# Side-chain substitutions in a nanobody against a DUF4348 protein

The site on this DUF4348 domain-containing protein from Prolixibacter posed a mixed chemical problem. Its strands and loops carry aromatic and aliphatic side chains among acids and hydroxyls, so a binder has to cover greasy surface without stranding polar groups. All structures and binding effects described here were computed, not measured.

Target sequence: MGLLWLGLPGCHTKKEAVNASKTGQEETVTTKSKNKTVEDFDQFYNRFHADSTFQMSRLRFPIEGASVDVDGTEKWTKQNWLIMKTKIYDIDTTQYKVTYHKTPTEFTQHVWLPDTGFSSQIRFELVGKKWYLVYCLDENL

Starting nanobody: QLQLVESGGGLVQAGGSMRLSCAASRNIRNFLVGWHRQAPGKQRELVAKIMLGRTDYADSVKGRFTISRDNTKNTVYLQMNSLKVEDTAVYYCAAETPLNFSPYWGQGTQVTVSS

Co-folded model of the target and the binder:
């Protein structure tokens, strides 16, 4: 088995992987090792939009917010959830307005079509050591 | 996920009428839905769109085309009247939500208007 370690990634915001996790070895935990066990948001965010099974596993039901239109409001369920595939960074900003804010424990994003009621607001939160989607307000007014 | 299936296209004489349907595999009540068309040798263009209680049309079809929605059937329609030869195109349905800003597309239905 040979290894297995956790760390911070490379390039400036580093997360180091530890292979094989729980093995027959007792390993020293360092400050860097504690940082390695907290899931990196950027890696989570990329995977969230690329892997639908992973996305579903990171929806923290009951999700706050709702799907809102002129005829009513519907709470989010696993059945009515539509898989998200477009990262905030890939949205066409010549038509849509986009804002986002990132902290060590939260990422919020807001997208809207100007002069309409067409918008979304989403919040991700670090819960324990893993990131989850916890809030989604989807408006078509 | 969402599948869109267009139907109702075919051959029609100029001055005639035709209704296209876009059937969705799920509820699309809160979607922005548009009809687009692509004529031979031209770019795909928006023809009509509907967003809960609001409709909008390309100038070339205003007064002749009507977009509508039946949420009980998860279906959006394009009623095309006073058809012209220049309306000949493949017509596509597209849908998007505030969660997903990359539209879902149908495979298209051919409309051919003969003189």
């Amino acid at each position: 088995m040979g290894l297995l370690w956790l760390g911070l990634p490379g390039c400036h915001t580093k997360k180091e992987a530890v292979n094989a996790s729980k093995t027959g070895q007792e390993e020293t935990v360092t400050t860097k090792s504690k940082n390695k066990t907290v899931e990196d948001f950027d890696q989570f965010y990329n995977r969230f939009h690329a892997d639908s099974t992973f996305q579903m596993s990171r929806l923290r039901f009951p999700i706050e917010g709702a799907s809102v239109d002129v005829d009513g409001t519907e709470k989010w369920t696993k059945q009515n959830w539509l898989i998200m595939k477009t990262k905030i960074y890939d949205i066409d900003t010549t038509q849509y307005k986009v804002t986002y804010h990132k902290t060590p424990t939260e990422f919020t994003q807001h997208v809207w079509l100007p002069d309409t009621g067409f918008s979304s607001q989403i919040r991700f939160e670090l819960v324990g050591k893993k990131w989850y989607l916890v809030y989604c307000l989807d408006e078509n007014l | 996920q969402l599948q869109l299936v267009e139907s109702g296209g075919g051959l029609v004489q100029a001055g005639g009428s035709m209704r296209l349907s876009c059937a969705a595999s799920r509820n699309i009540r809160n979607f922005l839905v548009g009809w687009h068309r692509q004529a031979p040798g031209k770019q795909r263009e928006l023809v009509a769109k509907i967003m809960l209680g609001r409709t909008d049309y390309a100038d070339s079809v205003k007064g002749r085309f009507t977009i509508s929605r039946d949420n009980t059937k998860n279906t959006v329609y394009l009623q095309m009247n006073s058809l012209k030869v220049e309306d000949t195109a493949v017509y596509y349905c597209a849908a998007e939500t505030p969660l997903n800003f990359s539209p879902y597309w149908g495979q298209g239905t051919q409309v051919t208007v003969s003189s």

Residues are numbered sequentially along each chain, not by an antibody scheme. Each trial modified the running best, initially the starting nanobody.

## Leucine 99 to arginine and phenylalanine 101 to proline

In the binder's CDR3, Leu99 lay against target Trp76, Trp81, Met84 and Cys136, and Phe101 against target Ile91, Tyr96, Val111 and Phe118. Replacing both was predicted to strengthen binding greatly, and this design became the running best.

The pose shifted. Arg99 kept much of the nonpolar contact, adding a salt bridge to target Asp138 and a hydrogen bond to the backbone of target Leu82, while Pro101 met target Thr86, Ile91 and Tyr96. Arginine's long stem and charged tip plausibly suited a greasy pocket bordered by an acid, though this trial could not apportion the credit.

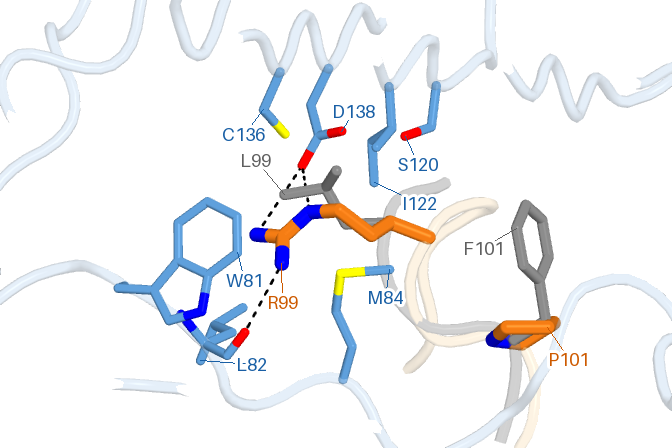
Leucine 99 to arginine and phenylalanine 101 to proline, with the old binder laid onto the new pose, old side chains gray, new ones orange, and target residues including Trp81 and Asp138 blue. Throughout, dashed lines are the polar contacts of just the one model drawn; the text counts only contacts that most of the models share.

## Arginine 29 to glycine

Arg29, in CDR1, formed a salt bridge with target Asp69. The glycine variant came out behind in the prediction. Gly29 only grazed target Asn140, and the lost charge pair or a looser loop could explain the cost.

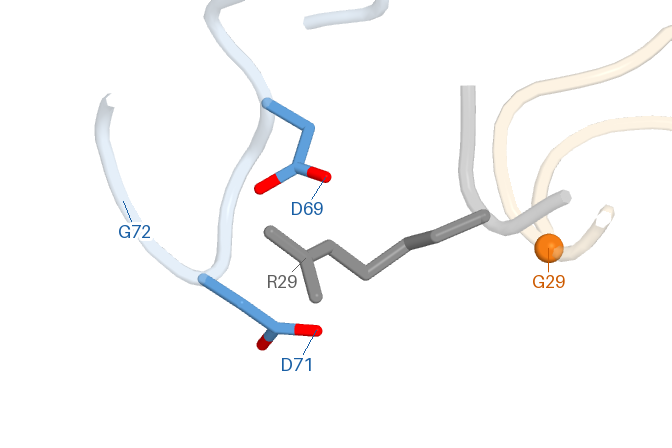
Arginine 29 to glycine, beside target Asp69 and Asp71.

## Phenylalanine 31 to serine

The ring of CDR1's Phe31 rested on target Leu82. With serine, the modelled interface deteriorated. Ser31 merely brushed target Phe118 and Asn140, and was probably too small and polar to cover the leucine.

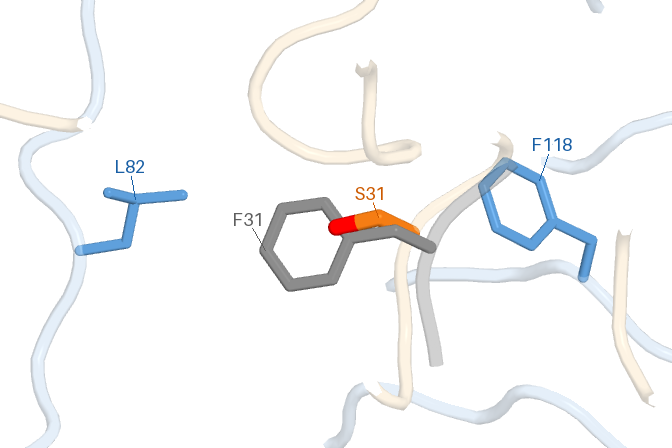
Phenylalanine 31 to serine, with target Leu82 and Phe118.

## Glutamate 96 to aspartate

The binder's Glu96, in CDR3, hydrogen-bonded to target Gln95 and Tyr96. Shortening it was predicted to improve binding, and the substitution was carried forward. Asp96 kept both bonds and also packed against the tyrosine, suggesting a snugger fit. Binder Asn30 meanwhile traded a hydrogen bond to target Ser67 for bonds to Asp69 and Asn140.

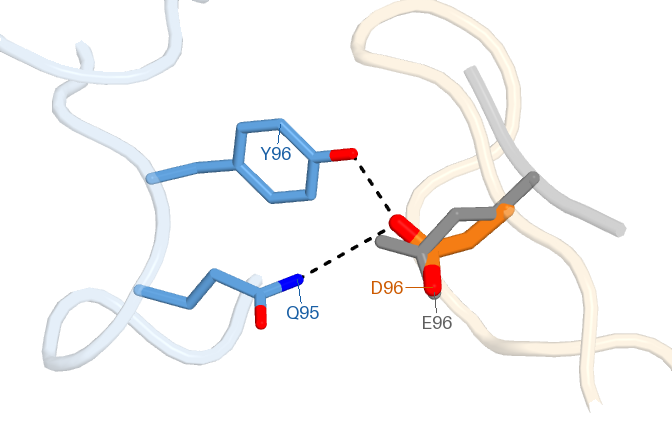
Glutamate 96 to aspartate, beside target Gln95 and Tyr96.

## Arginine 99 to tyrosine

Binder Arg99 ran along target Trp81, Met84 and Ile122 and paired with Asp138. Tyrosine left the design far less likely to bind, by the model. In a shifted pose, Tyr99 hydrogen-bonded to target Lys85, Thr86 and Ser120, but the salt bridge was gone. A rigid, neutral ring apparently could not replace a flexible cation.

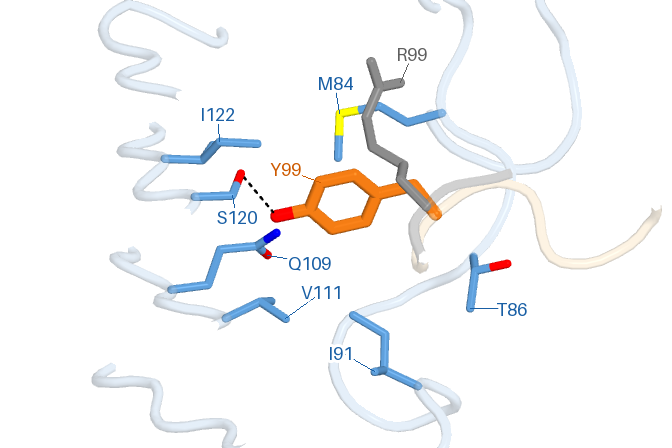
Arginine 99 to tyrosine near target Met84, Thr86 and Ser120, with the old binder laid onto the new pose.

## Asparagine 30 to histidine and arginine 99 to aspartate

Asn30, in CDR1, hydrogen-bonded to target Asp69 and Asn140, while binder Arg99 held target Asp138. Together the substitutions were predicted to weaken binding severely, and the nanobody could not be placed reliably. Repulsion between the new aspartate and target Asp138 was a likely contributor, but the histidine's share remained unknown.

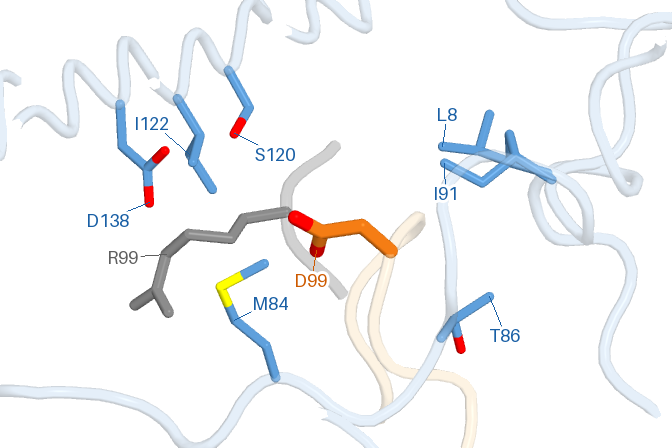
Arginine 99 to aspartate, with target Met84, Ile122 and Asp138.

## Serine 102 to aspartate

Ser102, in CDR3, made a hydrogen bond to target Thr86. Predicted binding was essentially unchanged with aspartate, so serine stayed. Asp102 preserved the bond and added some packing on the threonine, suggesting that either small polar residue could serve.

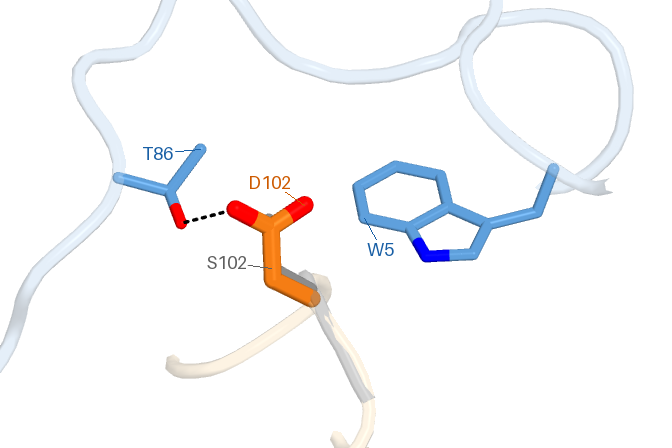
Serine 102 to aspartate, with target Trp5 and Thr86.

## Proline 98 to valine

CDR3's Pro98 nestled among target Tyr96, Val111, Phe118, Ser119 and Ser120. The modelled interface deteriorated sharply with valine. The pose moved, and Val98 reached target Leu113 but left Ser120. Since most of its contacts survived, proline's compact shape or backbone restraint probably mattered more than hydrophobicity.

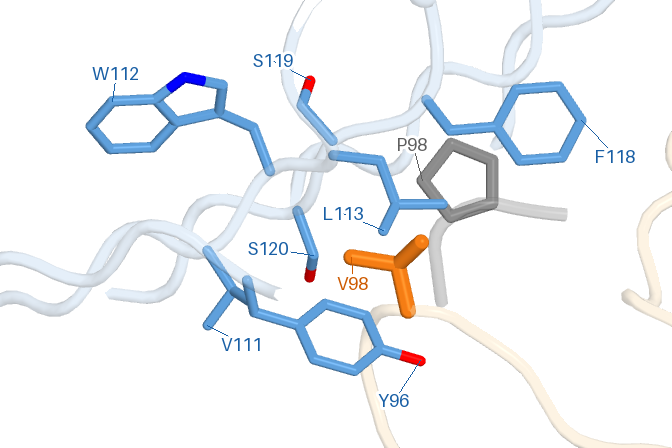
Proline 98 to valine, among target Tyr96, Leu113, Phe118 and Ser120.

## Arginine 99 to leucine

Restoring the starting leucine removed the side chain that bonded to target Asp138 and the Leu82 backbone. This was predicted to impair binding. Leu99 touched target Ser120, Ile122, Cys136 and Asp138 but made neither polar link. With binder Pro101 still present, the comparison isolated a benefit of arginine, most likely from its charged tip.

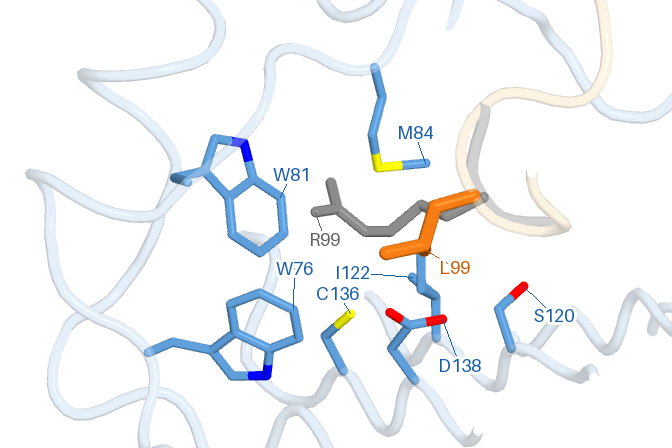
Arginine 99 to leucine, with target Trp81, Ile122, Cys136 and Asp138.

## Leucine 32 to phenylalanine

Leu32, in CDR1, made only glancing contact with target Gln95, Tyr96 and Phe118. Phenylalanine came out behind in the prediction. Its ring packed against target Tyr96, Leu113 and Phe118, but binder Gln1 and Asn30 lost hydrogen bonds, so the added bulk may have disturbed the fit elsewhere.

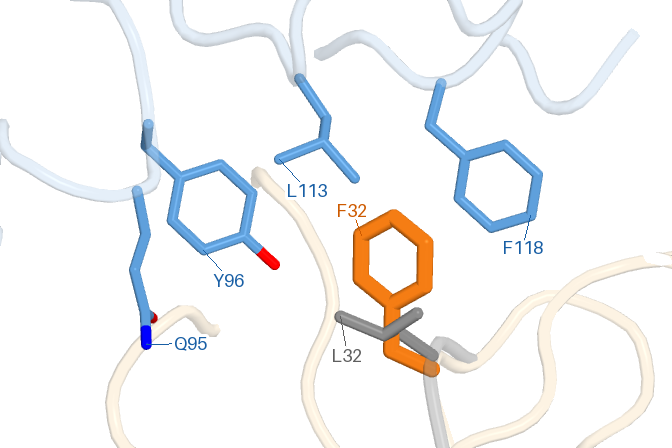
Leucine 32 to phenylalanine, near target Tyr96, Leu113 and Phe118.

## Methionine 51 to leucine

Met51, in CDR2, lay across target Leu113, Thr116 and Phe118. Leucine was predicted to strengthen binding and joined the running best. It retained only the contact with target Phe118, so the contacts did not explain the gain. A less flexible side chain may have cost less to immobilize.

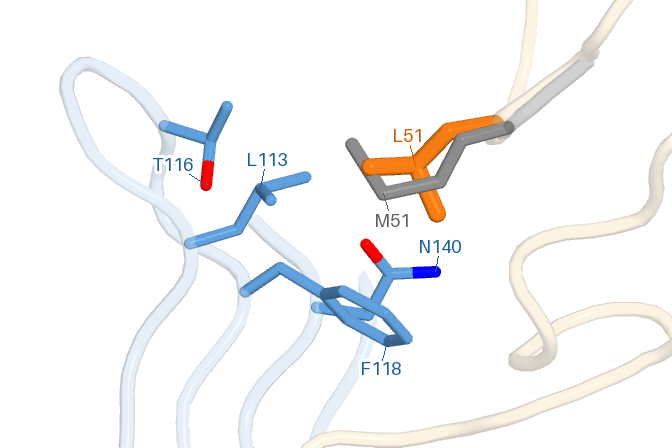
Methionine 51 to leucine, with target Leu113, Thr116 and Phe118.

## Proline 98 to isoleucine and tyrosine 104 to leucine

Binder Pro98 sat against target Tyr96 and Phe118, while Tyr104, further along CDR3, leaned on target Leu82. By the model, the double variant was much less likely to bind. Ile98 kept proline's partners and added target Trp112, whereas Leu104 found no lasting contact. The valine result made proline's loss a suspect, although either substitution could have contributed.

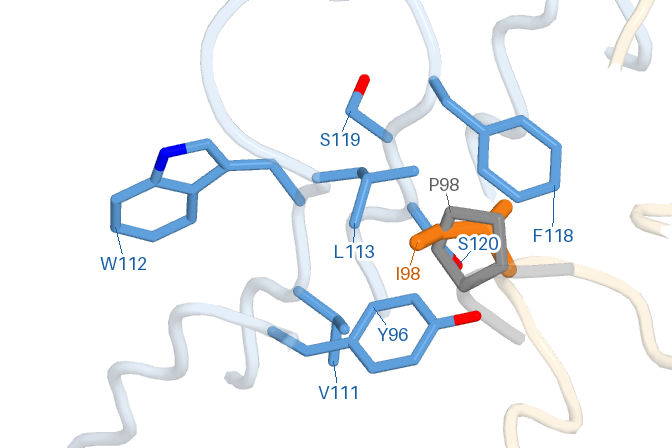
Proline 98 to isoleucine, among target Tyr96, Val111, Trp112 and Phe118.

## Proline 98 to tyrosine and asparagine 100 to phenylalanine

Aromatic rings replaced two CDR3 residues: Pro98, from the patch around target Val111, and Asn100, which touched target Leu82. The pair was predicted to impair binding heavily, and no dependable pose emerged. Crowding or an altered loop shape was plausible, but neither substitution could be singled out.

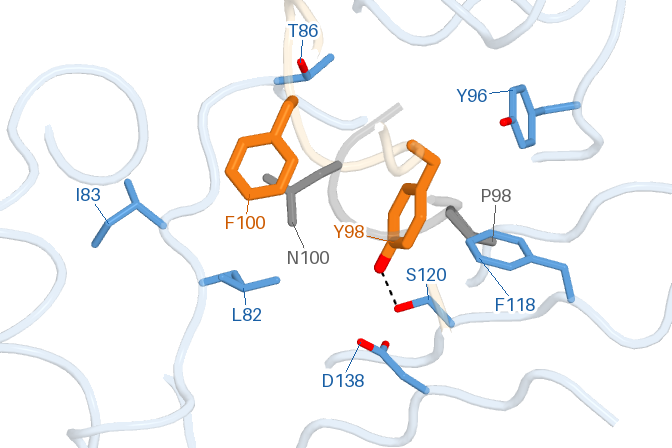
Proline 98 to tyrosine and asparagine 100 to phenylalanine, with target Leu82, Tyr96 and Phe118.

## Arginine 26 to leucine and tyrosine 104 to arginine

Arg26, in CDR1, skimmed target Asn80 and Leu82, and binder Tyr104 rested on the same leucine. The variant came out level in the prediction and was not kept. Leu26 stayed marginal and Arg104 had no steady partner, while binder Asn100 gained hydrogen bonds to the target backbone at Ile83 and Lys85. Both positions may have been peripheral, or gains may have offset losses.

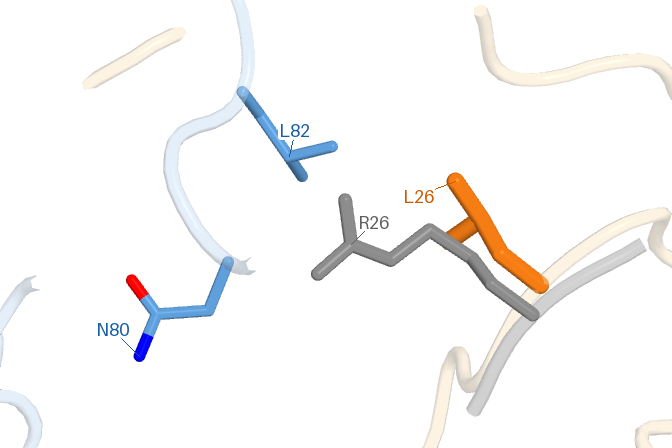
Arginine 26 to leucine, beside target Asn80 and Leu82.

## Serine 102 to proline

Binder Ser102 still hydrogen-bonded to target Thr86. Proline was predicted to weaken binding greatly. It scarcely reached the threonine and, unlike serine or aspartate, made no bond to it. That loss, perhaps with strain in the loop, was the likely cause.

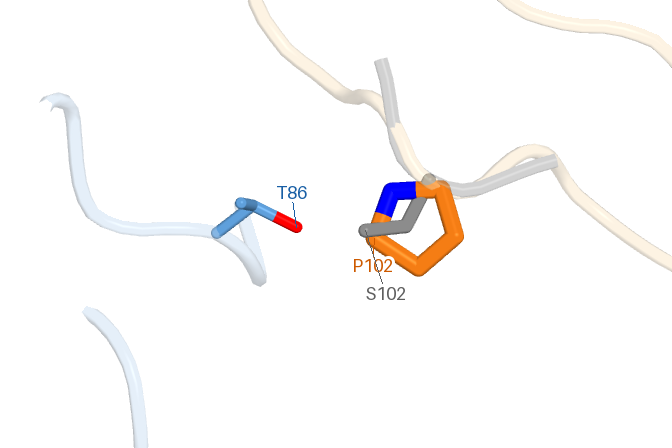
Serine 102 to proline, beside target Thr86.

## Arginine 99 to leucine and proline 101 to tyrosine

Binder Arg99 paired with target Asp138, and Pro101 sat against target Thr86, Ile91 and Tyr96. The variant fell far behind in the prediction. The pose shifted and the salt bridge disappeared, although Tyr101 reached target Phe118 and hydrogen-bonded to the Val111 backbone. Leucine alone had cost less in an earlier background, hinting that tyrosine added to the penalty.

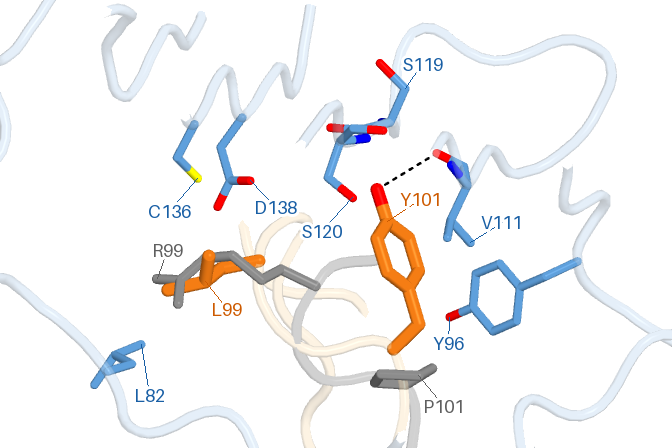
Arginine 99 to leucine and proline 101 to tyrosine, with target Tyr96, Val111 and Asp138.

## The best design and what the target favored

The best design carried Leu51, Asp96, Arg99 and Pro101, and came out far ahead of the start in the prediction, with a confidently modelled interface.

Its sequence: QLQLVESGGGLVQAGGSMRLSCAASRNIRNFLVGWHRQAPGKQRELVAKILLGRTDYADSVKGRFTISRDNTKNTVYLQMNSLKVEDTAVYYCAADTPRNPSPYWGQGTQVTVSS

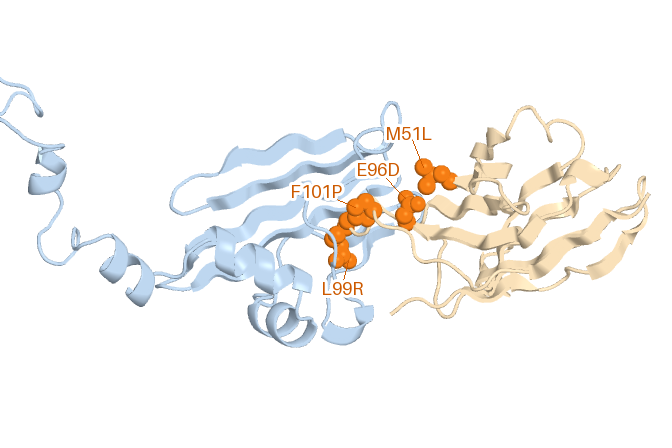
The whole final complex, with the target pale blue, the binder pale orange and side chains that differ from the start as orange spheres.

The predictions favored an interface carried by the binder's CDR3. They preferred a short acid at 96 against target Tyr96, proline at 98 against target Val111 and Phe118, and arginine at 99 to cross nonpolar surface and reach target Asp138. Proline at 101 suited that arrangement, though it was never tested alone, and position 102 called for a small hydrogen-bonding partner for target Thr86.

In the other loops, the predictions favored arginine at 29 near target Asp69 and Asp71, phenylalanine at 31 over target Leu82, and leucine at 51 against target Phe118. They argued against replacing Pro98, removing the positive charge at 99, putting proline at 102 or adding an aromatic ring at 32. Extra hydrophobic contact was by itself a poor guide to predicted binding.